Fitting a nanobody to a DUF413 protein

A leucine sits in a loop just past the end of a helix, with charged side chains on either side of it. It belongs to our target, a DUF413 domain-containing protein from Oceanospirillaceae, and our starting nanobody gathers several residues around it. All the structures and outcomes here come from computation, and none has been measured in a lab.

The target sequence: MELETKFHDCFRTDKRFEDKVHFPYGFLKSGEFTIEQAGLLDLKGNAYQELATGLRKPRGEAEREFVAFCSGKKQAETVHERLWQRYQSKVTAASNTVSFNKKRLSQSVLSEEEM

The starting nanobody: QVQLVESGGALVQPGGSLRLSCAASGFTFSNSVMRWYRQAPGKEREWVAAISISGSRKTYEDSVKGRFTISRDDARNTVYLQMNSLKPEDTAVYYCAAVELTPGRRPLFIDRKDHWGQGTQVTVSS

Folding the sequences together gives this model.
């Protein structure tokens, strides 16, 4: 994958991704992510969330593969897919120790602040 | 039983308007991202528009921005597509689709369930 692909065009967002319910001090300070992983979540996380929920049309192969992963049609393979899987596992683990309701999960996934 | 039933497709002249409706039942509409797709003859189905669960975020394919408006009415379990300034290129079968978000059977995932309607024909004839 070292062809003339424009990486900066993949998973574009206008706003930093935040999850103050599960990571009130950010992803890096949580200790759950490497510096590189936390940076990707900050920059790309809103795109991951929108693609995972169908709110955004996938553009290019990387985003189409990401949607296929989110739809259960493939296993996590790319750095984006593995990172989103890791993020979801941390959010789900927190939900299992606290009785999360359906509203909190919906707000975490489809918040207006994701604009 | 899951149902998505589209209505409002018709034959219209270029520049005209139509409003499509999609009535939903058999799943949790209020926790679903609602979407419209379309498929022209001989082409692959393409994404047209989506609306968030709260209704606060609406997204559109570039070719329909400014002409189409998606909306939802959770009290009626209905999503709409207002189509203005219609062009012959908008001729297609329009499909309502839903992404229902539920807790997964495995505790590590939020499952998504995709539901599809049967479509309604829109024809824009010059």
């Amino acid at each position: 994958m070292e062809l003339e692909t424009k990486f900066h065009d993949c998973f574009r967002t206008d706003k930093r991704f935040e999850d103050k319910v599960h990571f009130p001090y950010g992803f890096l300070k949580s200790g759950e992510f490497t510096i590189e992983q936390a940076g990707l979540l900050d920059l790309k996380g809103n795109a991951y969330q929108e693609l995972a929920t169908g709110l955004r049309k996938p553009r290019g192969e990387a985003e189409r593969e990401f949607v296929a992963f989110c739809s259960g049609k493939k296993q996590a393979e790319t750095v984006h897919e593995r990172l989103w899987q890791r993020y979801q596992s941390k959010v789900t683990a927190a939900s299992n120790t606290v009785s999360f309701n359906k509203k909190r999960l919906s707000q975490s996934v489809l918040s207006e602040e994701e604009m | 039983q899951v149902q998505l039933v589209e209505s409002g497709g018709a034959l219209v002249q270029p520049g005209g308007s139509l409003r499509l409706s999609c009535a939903a039942s058999g799943f949790t509409f209020s926790n679903s991202v609602m979407r419209w797709y379309r498929q022209a003859p001989g082409k692959e189905r393409e994404w047209v528009a989506a609306i968030s669960i709260s209704g606060s975020r609406k997204t559109y394919e570039d070719s329909v921005k400014g002409r189409f408006t998606i909306s939802r009415d959770d009290a009626r379990n209905t999503v709409y597509l207002q189509m203005n300034s219609l062009k012959p290129e908008d001729t297609a079968v329009y499909y309502c689709a839903a992404v229902e978000l539920t807790p997964g059977r495995r505790p590590l995932f939020i499952d998504r369930k995709d539901h599809w309607g049967q479509g309604t024909q829109v024809t824009v004839s010059s």

Residues are numbered sequentially along each chain, without an antibody numbering scheme. The leucine is target L55. Binder V33 in CDR1 and A50, S52 and T59 in CDR2 rest against it, and T59 also hydrogen-bonds to its backbone. Nearby, binder R57, E61 and D62 form salt bridges with target E50, K57 and R59, respectively. From CDR3, V99 leans on target T53, and R112 hydrogen-bonds to the backbone of target A52. Each round mutates the best design so far and is judged against it.

Round 1. What does I110L do in CDR3, where the isoleucine only grazes target Q88?

Result: The score is essentially unchanged, and the starting design stays. The pose shifts, but leucine brushes Q88 just as lightly, so there seems little to choose between these two isomers.

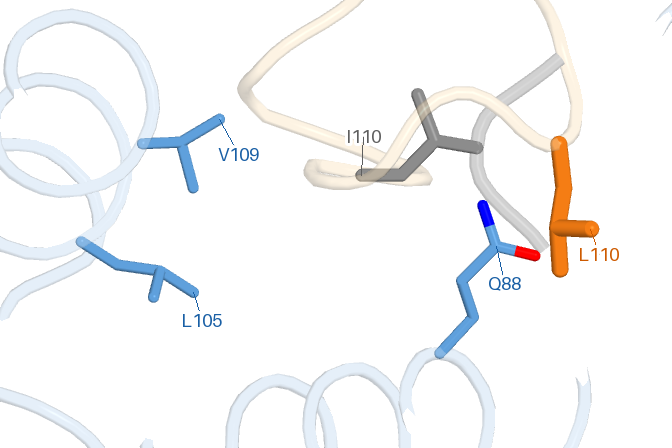
Binder I110L near target Q88, L105 and V109, with the old side chain in gray, the new one in orange and target residues in blue. Dashes in these pictures mark polar contacts in a single prediction; the text follows the consensus of the predictions, so the two can differ.

Round 2. How about T28S/P103A, at CDR1 and CDR3 positions that have no lasting contact with the target?

Result: Predicted binding is about the same, and neither mutation is kept. The smaller side chains find no partners either. The pose moves and binder E61 loses its salt bridge to target K57, with no evident net cost.

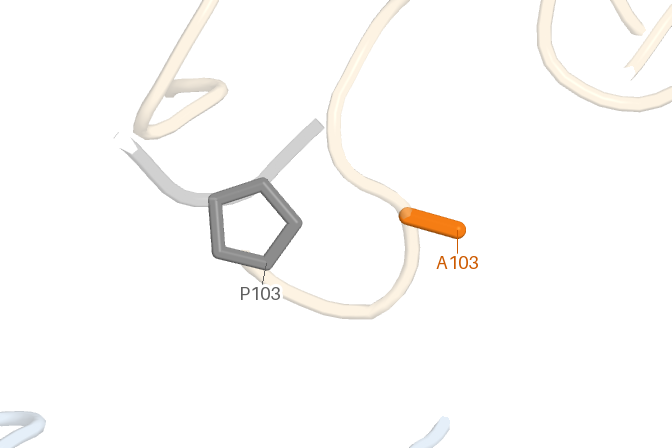
Binder P103A, with no target residue close enough to draw.

Round 3. Binder R106 in CDR3 has no regular partner on the target. What happens when R106G removes its side chain?

Result: The variant is superior by the score and becomes the best design so far. Glycine makes no stable contact, and in the adjusted pose binder R35 leaves target G54, so the contacts do not explain the gain. Glycine may let the loop bend in ways arginine resists.

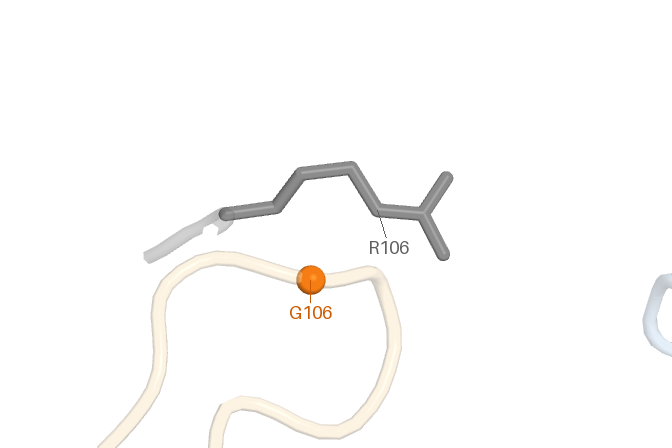
Binder R106G, with no target residue close enough to draw.

Round 4. In CDR3, L108 lies against target F69 and C70, while D114 has no consistent contact. What comes of L108V/D114E?

Result: The pair is predicted to boost binding and is carried forward with R106G. As the pose shifts, binder V108 settles against target V91, and binder E114 hydrogen-bonds to target S71. Glutamate's extra methylene plausibly supplies the reach, though this round cannot divide the credit between the mutations.

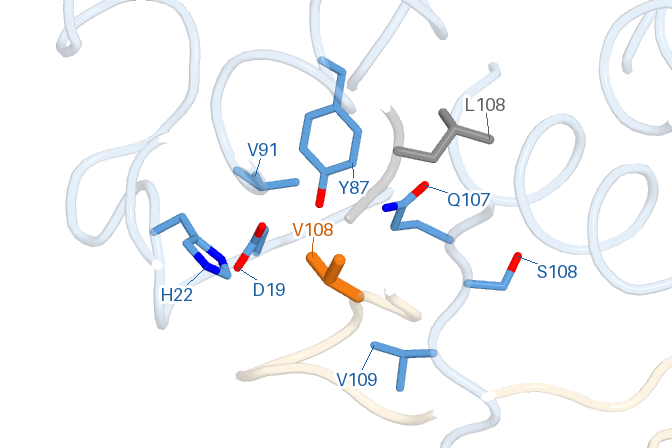
Binder L108V, with target residues including H22, Y87 and V91.

Round 5. What about G106L/R112K, where the glycine skims target V21 and the arginine bonds to the backbone of target A52?

Result: This design is far inferior by the score and is dropped. Binder L106 only brushes target H22, V91, E114 and M115. Binder K112 grazes target A52, C70 and S71 without the hydrogen bond, and framework W47 slips off target R56. Lysine may be a poor substitute for arginine's broad hydrogen-bonding group, or leucine may restrict the loop, or both.

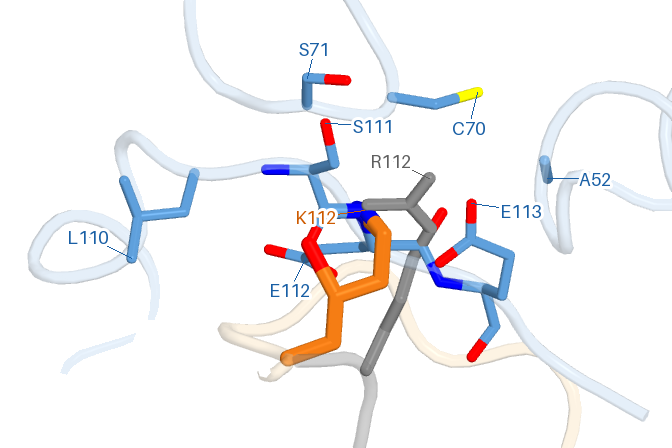
Binder R112K, with target residues including A52, C70 and S71.

Round 6. Binder E114 hydrogen-bonds to target S71. How does E114G fare?

Result: It is predicted to diminish binding sharply, so glutamate stays. No reliable pose emerges. Glycine has no side chain to reach S71, and its loss suggests that the glutamate's bond helps hold CDR3 in place.

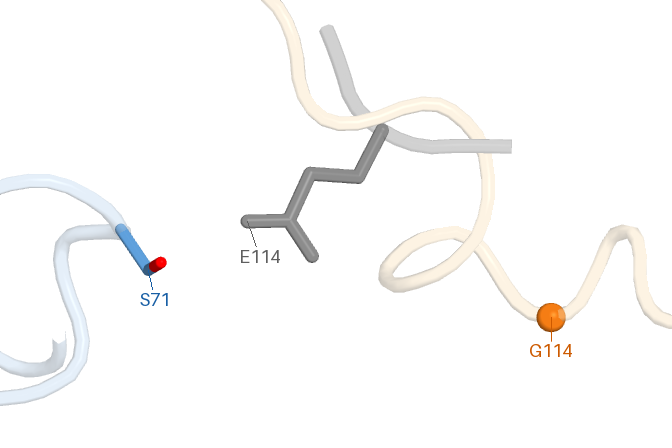
Binder E114G beside target S71.

Round 7. In CDR2, R57 pairs with target E50 and lies along target L55. What is the effect of R57I?

Result: By the score, the mutant is far inferior, and it is set aside. Its placement on the target is too uncertain to read contacts from. Isoleucine could in principle suit a neighboring leucine, but it cannot form a salt bridge, which is the likely cost.

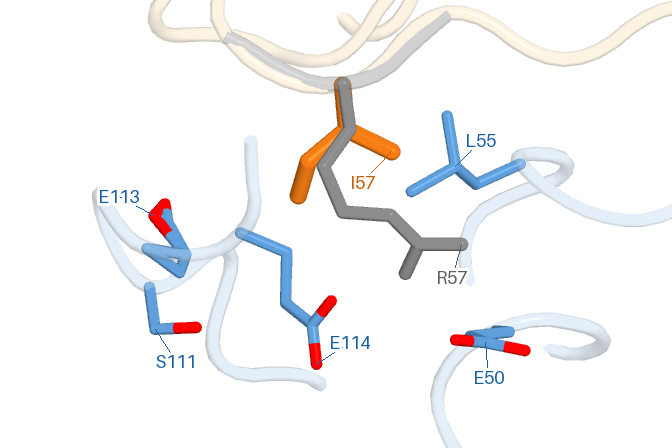
Binder R57I, with target residues including E50 and L55.

Round 8. Binder I110 now rests on target L105, and binder R112 still bonds to the backbone of target A52. What follows from I110Y/R112Y?

Result: Binding is predicted to diminish greatly, and both mutations are discarded. The complex has no dependable pose. The rings may be too bulky here, although it is suggestive that this round and round 5 both replace R112.

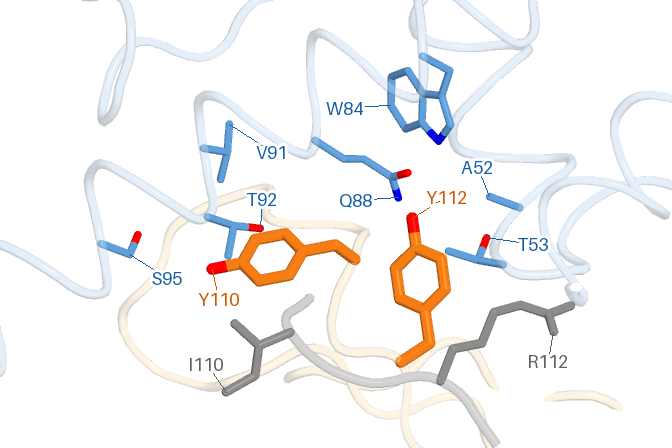
Binder I110Y/R112Y, with target residues including A52, T53, W84 and Q88.

Round 9. Binder G106 lightly touches target V21, and its neighbor P107 sits against target D19. Where does G106R/P107G lead?

Result: The variant is inferior by the score and is not kept. Binder R106 only grazes target T92, and G107 holds no steady contact. Binder R112 gains a hydrogen bond to target S71 in the shifted pose, evidently without making up the difference. Flexible glycine followed by rigid proline may give this loop a useful turn.

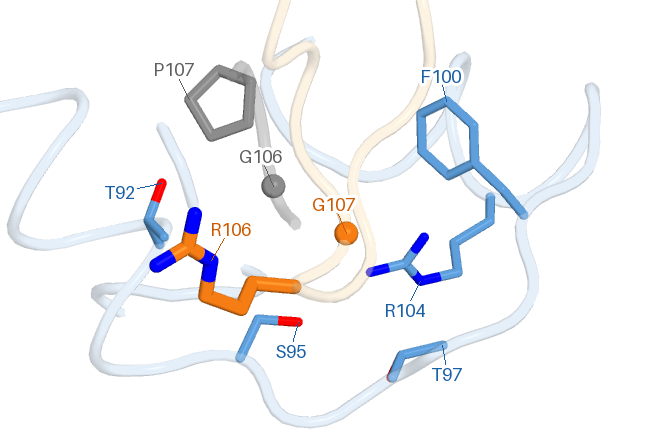
Binder G106R/P107G, with target residues including T92, S95 and T97.

Round 10. Binder R35 in CDR1 is by now back against target G54, while binder P107 meets target D19. What does R35H/P107I bring?

Result: The pair is predicted to diminish binding substantially, and the best design so far stands. The nanobody takes a different pose. Its H35 contacts G54 and hydrogen-bonds to the backbone of target T53, while I107 lands on target A52. These contacts apparently fail to replace what the earlier arrangement offers, and either mutation could be responsible.

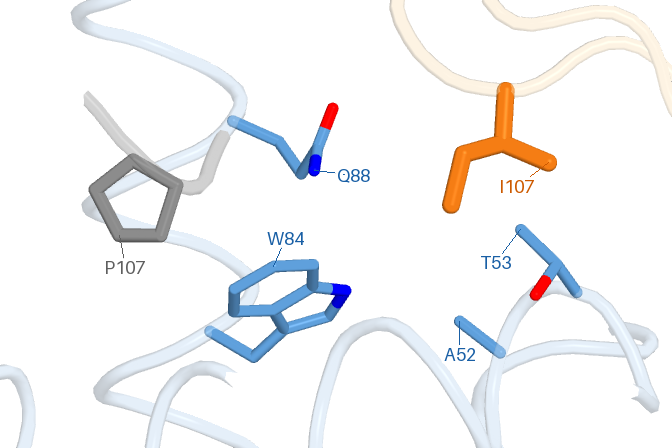
Binder P107I with target A52, T53, W84 and Q88.

Round 11. Binder A50 touches target L55, whereas binder D111 has no stable partner. How does A50I/D111S compare?

Result: It comes out inferior by the score and is left behind. Binder I50 still meets L55, and V108 picks up target Y87. However, binder S52 loses L55, T59 loses its bond to that residue's backbone, and W47 loses target R56. The larger isoleucine probably crowds the leucine's seat, though D111S may contribute.

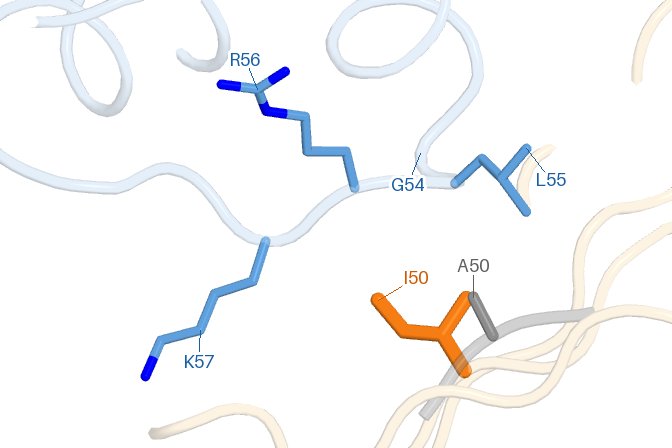
Binder A50I with target G54, L55, R56 and K57.

Round 12. What happens with R105H/V108Y, whose original residues lie against target V21 and V91, respectively?

Result: The design is probably inferior by the score, and it is not adopted. In a shifted pose, binder Y108 contacts target Q88, V91 and T92 and hydrogen-bonds to T92. Binder H105 trades V21 for glancing touches on target H22, S95, V98 and S99. That trade may outweigh anything tyrosine adds.

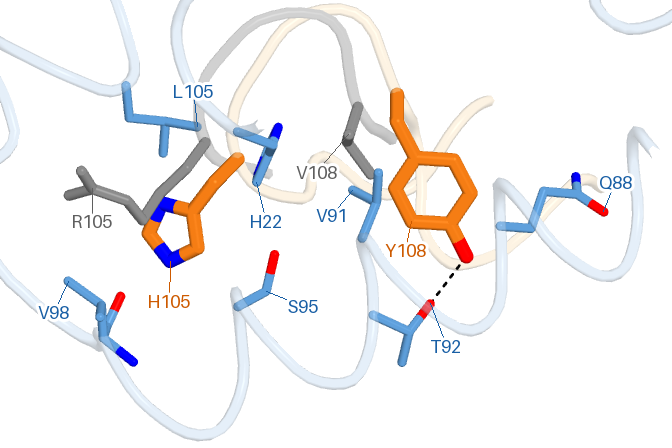
Binder R105H/V108Y, with target residues including H22, Q88, V91 and T92.

Round 13. Binder F109 in CDR3 only brushes target T53 and Q88. What does F109H change?

Result: The mutation is predicted to diminish binding, so phenylalanine remains. The pose moves, leaving histidine in faint contact with target S89 and T92. Such light contacts explain little, but the more hydrophobic ring may help organize the loop.

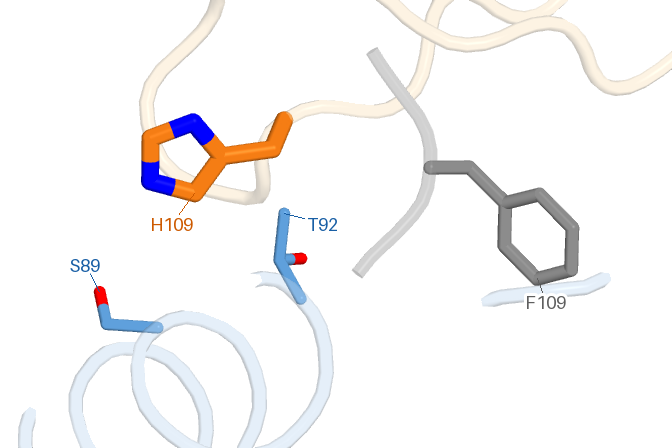
Binder F109H near target S89 and T92.

Round 14. Binder R35 rests against target G54. How does R35L do on its own?

Result: Leucine is far inferior by the score, and arginine is retained. No trustworthy pose is found. Together with round 10, this suggests that the position needs arginine's length or charge, although its contact with G54 does not tell us which.

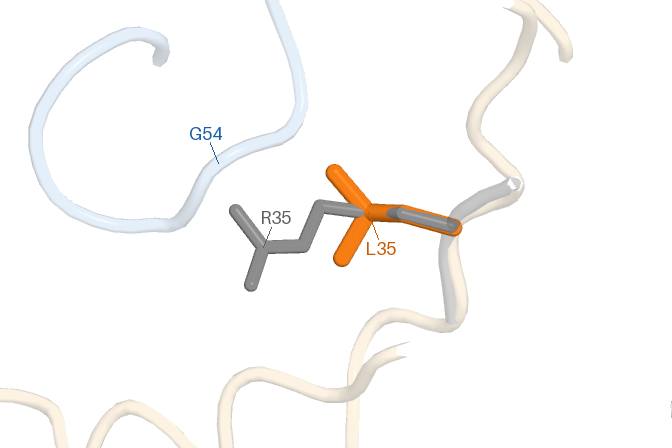
Binder R35L beside target G54.

Round 15. Binder P103 in CDR3 has no lasting contact with the target. What comes of P103L?

Result: It is predicted to boost binding and gives a new best design so far. The leucine nestles against target S108 and L110. As the pose adjusts, binder G106 forms a backbone-to-backbone hydrogen bond with target V109, while binder F109 meets target A52 and bonds through its backbone to target Q88. Alanine here, alongside T28S, makes no difference in round 2, so leucine's hydrophobic reach probably matters more than the removal of proline.

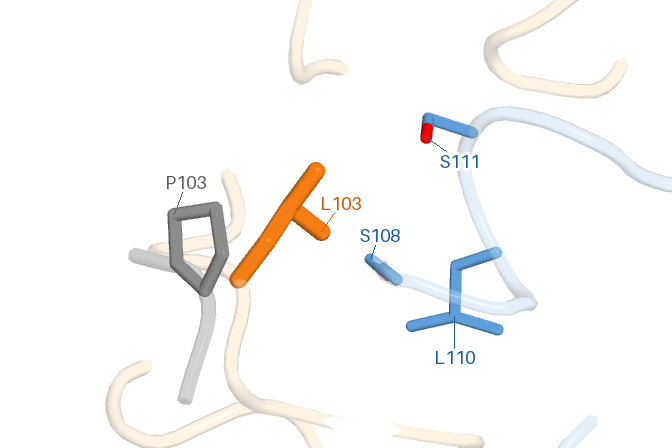
Binder P103L with target S108, L110 and S111.

The overall best design carries P103L/R106G/L108V/D114E, all in CDR3. It is far superior to the start by the score, and its interface is predicted with moderate confidence.

The final sequence: QVQLVESGGALVQPGGSLRLSCAASGFTFSNSVMRWYRQAPGKEREWVAAISISGSRKTYEDSVKGRFTISRDDARNTVYLQMNSLKPEDTAVYYCAAVELTLGRGPVFIDRKEHWGQGTQVTVSS

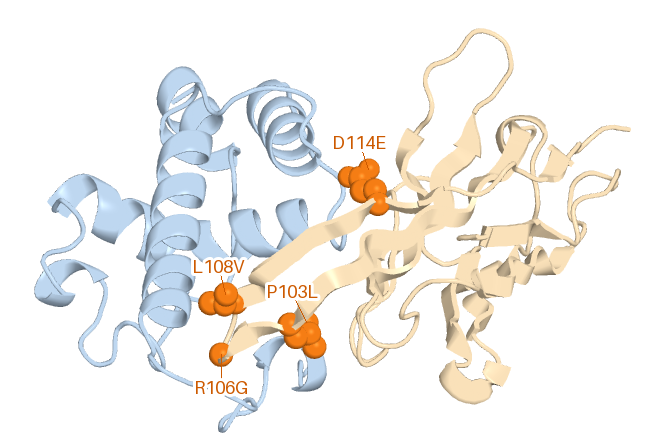
The whole final complex, with the target in pale blue, the binder in pale orange and the side chains that differ from the start as orange spheres.

So what does this target want? The predictions favor a snug seat for target L55, built from binder V33, a small A50, S52 and a hydrogen-bonding T59. They favor arginine at binder position 57, facing target E50, and at 35, facing target G54. Swapping either for a branched hydrophobic residue is very costly. Framework E61 and D62 add salt bridges to target K57 and R59, though neither is tested by mutation.

In CDR3, the clearest predicted preferences are leucine at 103 for target S108 and L110, glycine at 106, phenylalanine over histidine at 109, and glutamate at 114 for target S71. Glycine's backbone ends up hydrogen-bonded to target Q107 and V109. Evidence from paired mutations also supports binder R112 for the backbone of target A52 and C70, P107 against target F17 and D19, V108 against target H22 and V91 and, more tentatively, R105 against target V21. The predictions argue against crowding L55, disturbing the glycine-proline pair, or replacing the long polar side chains that reach the target.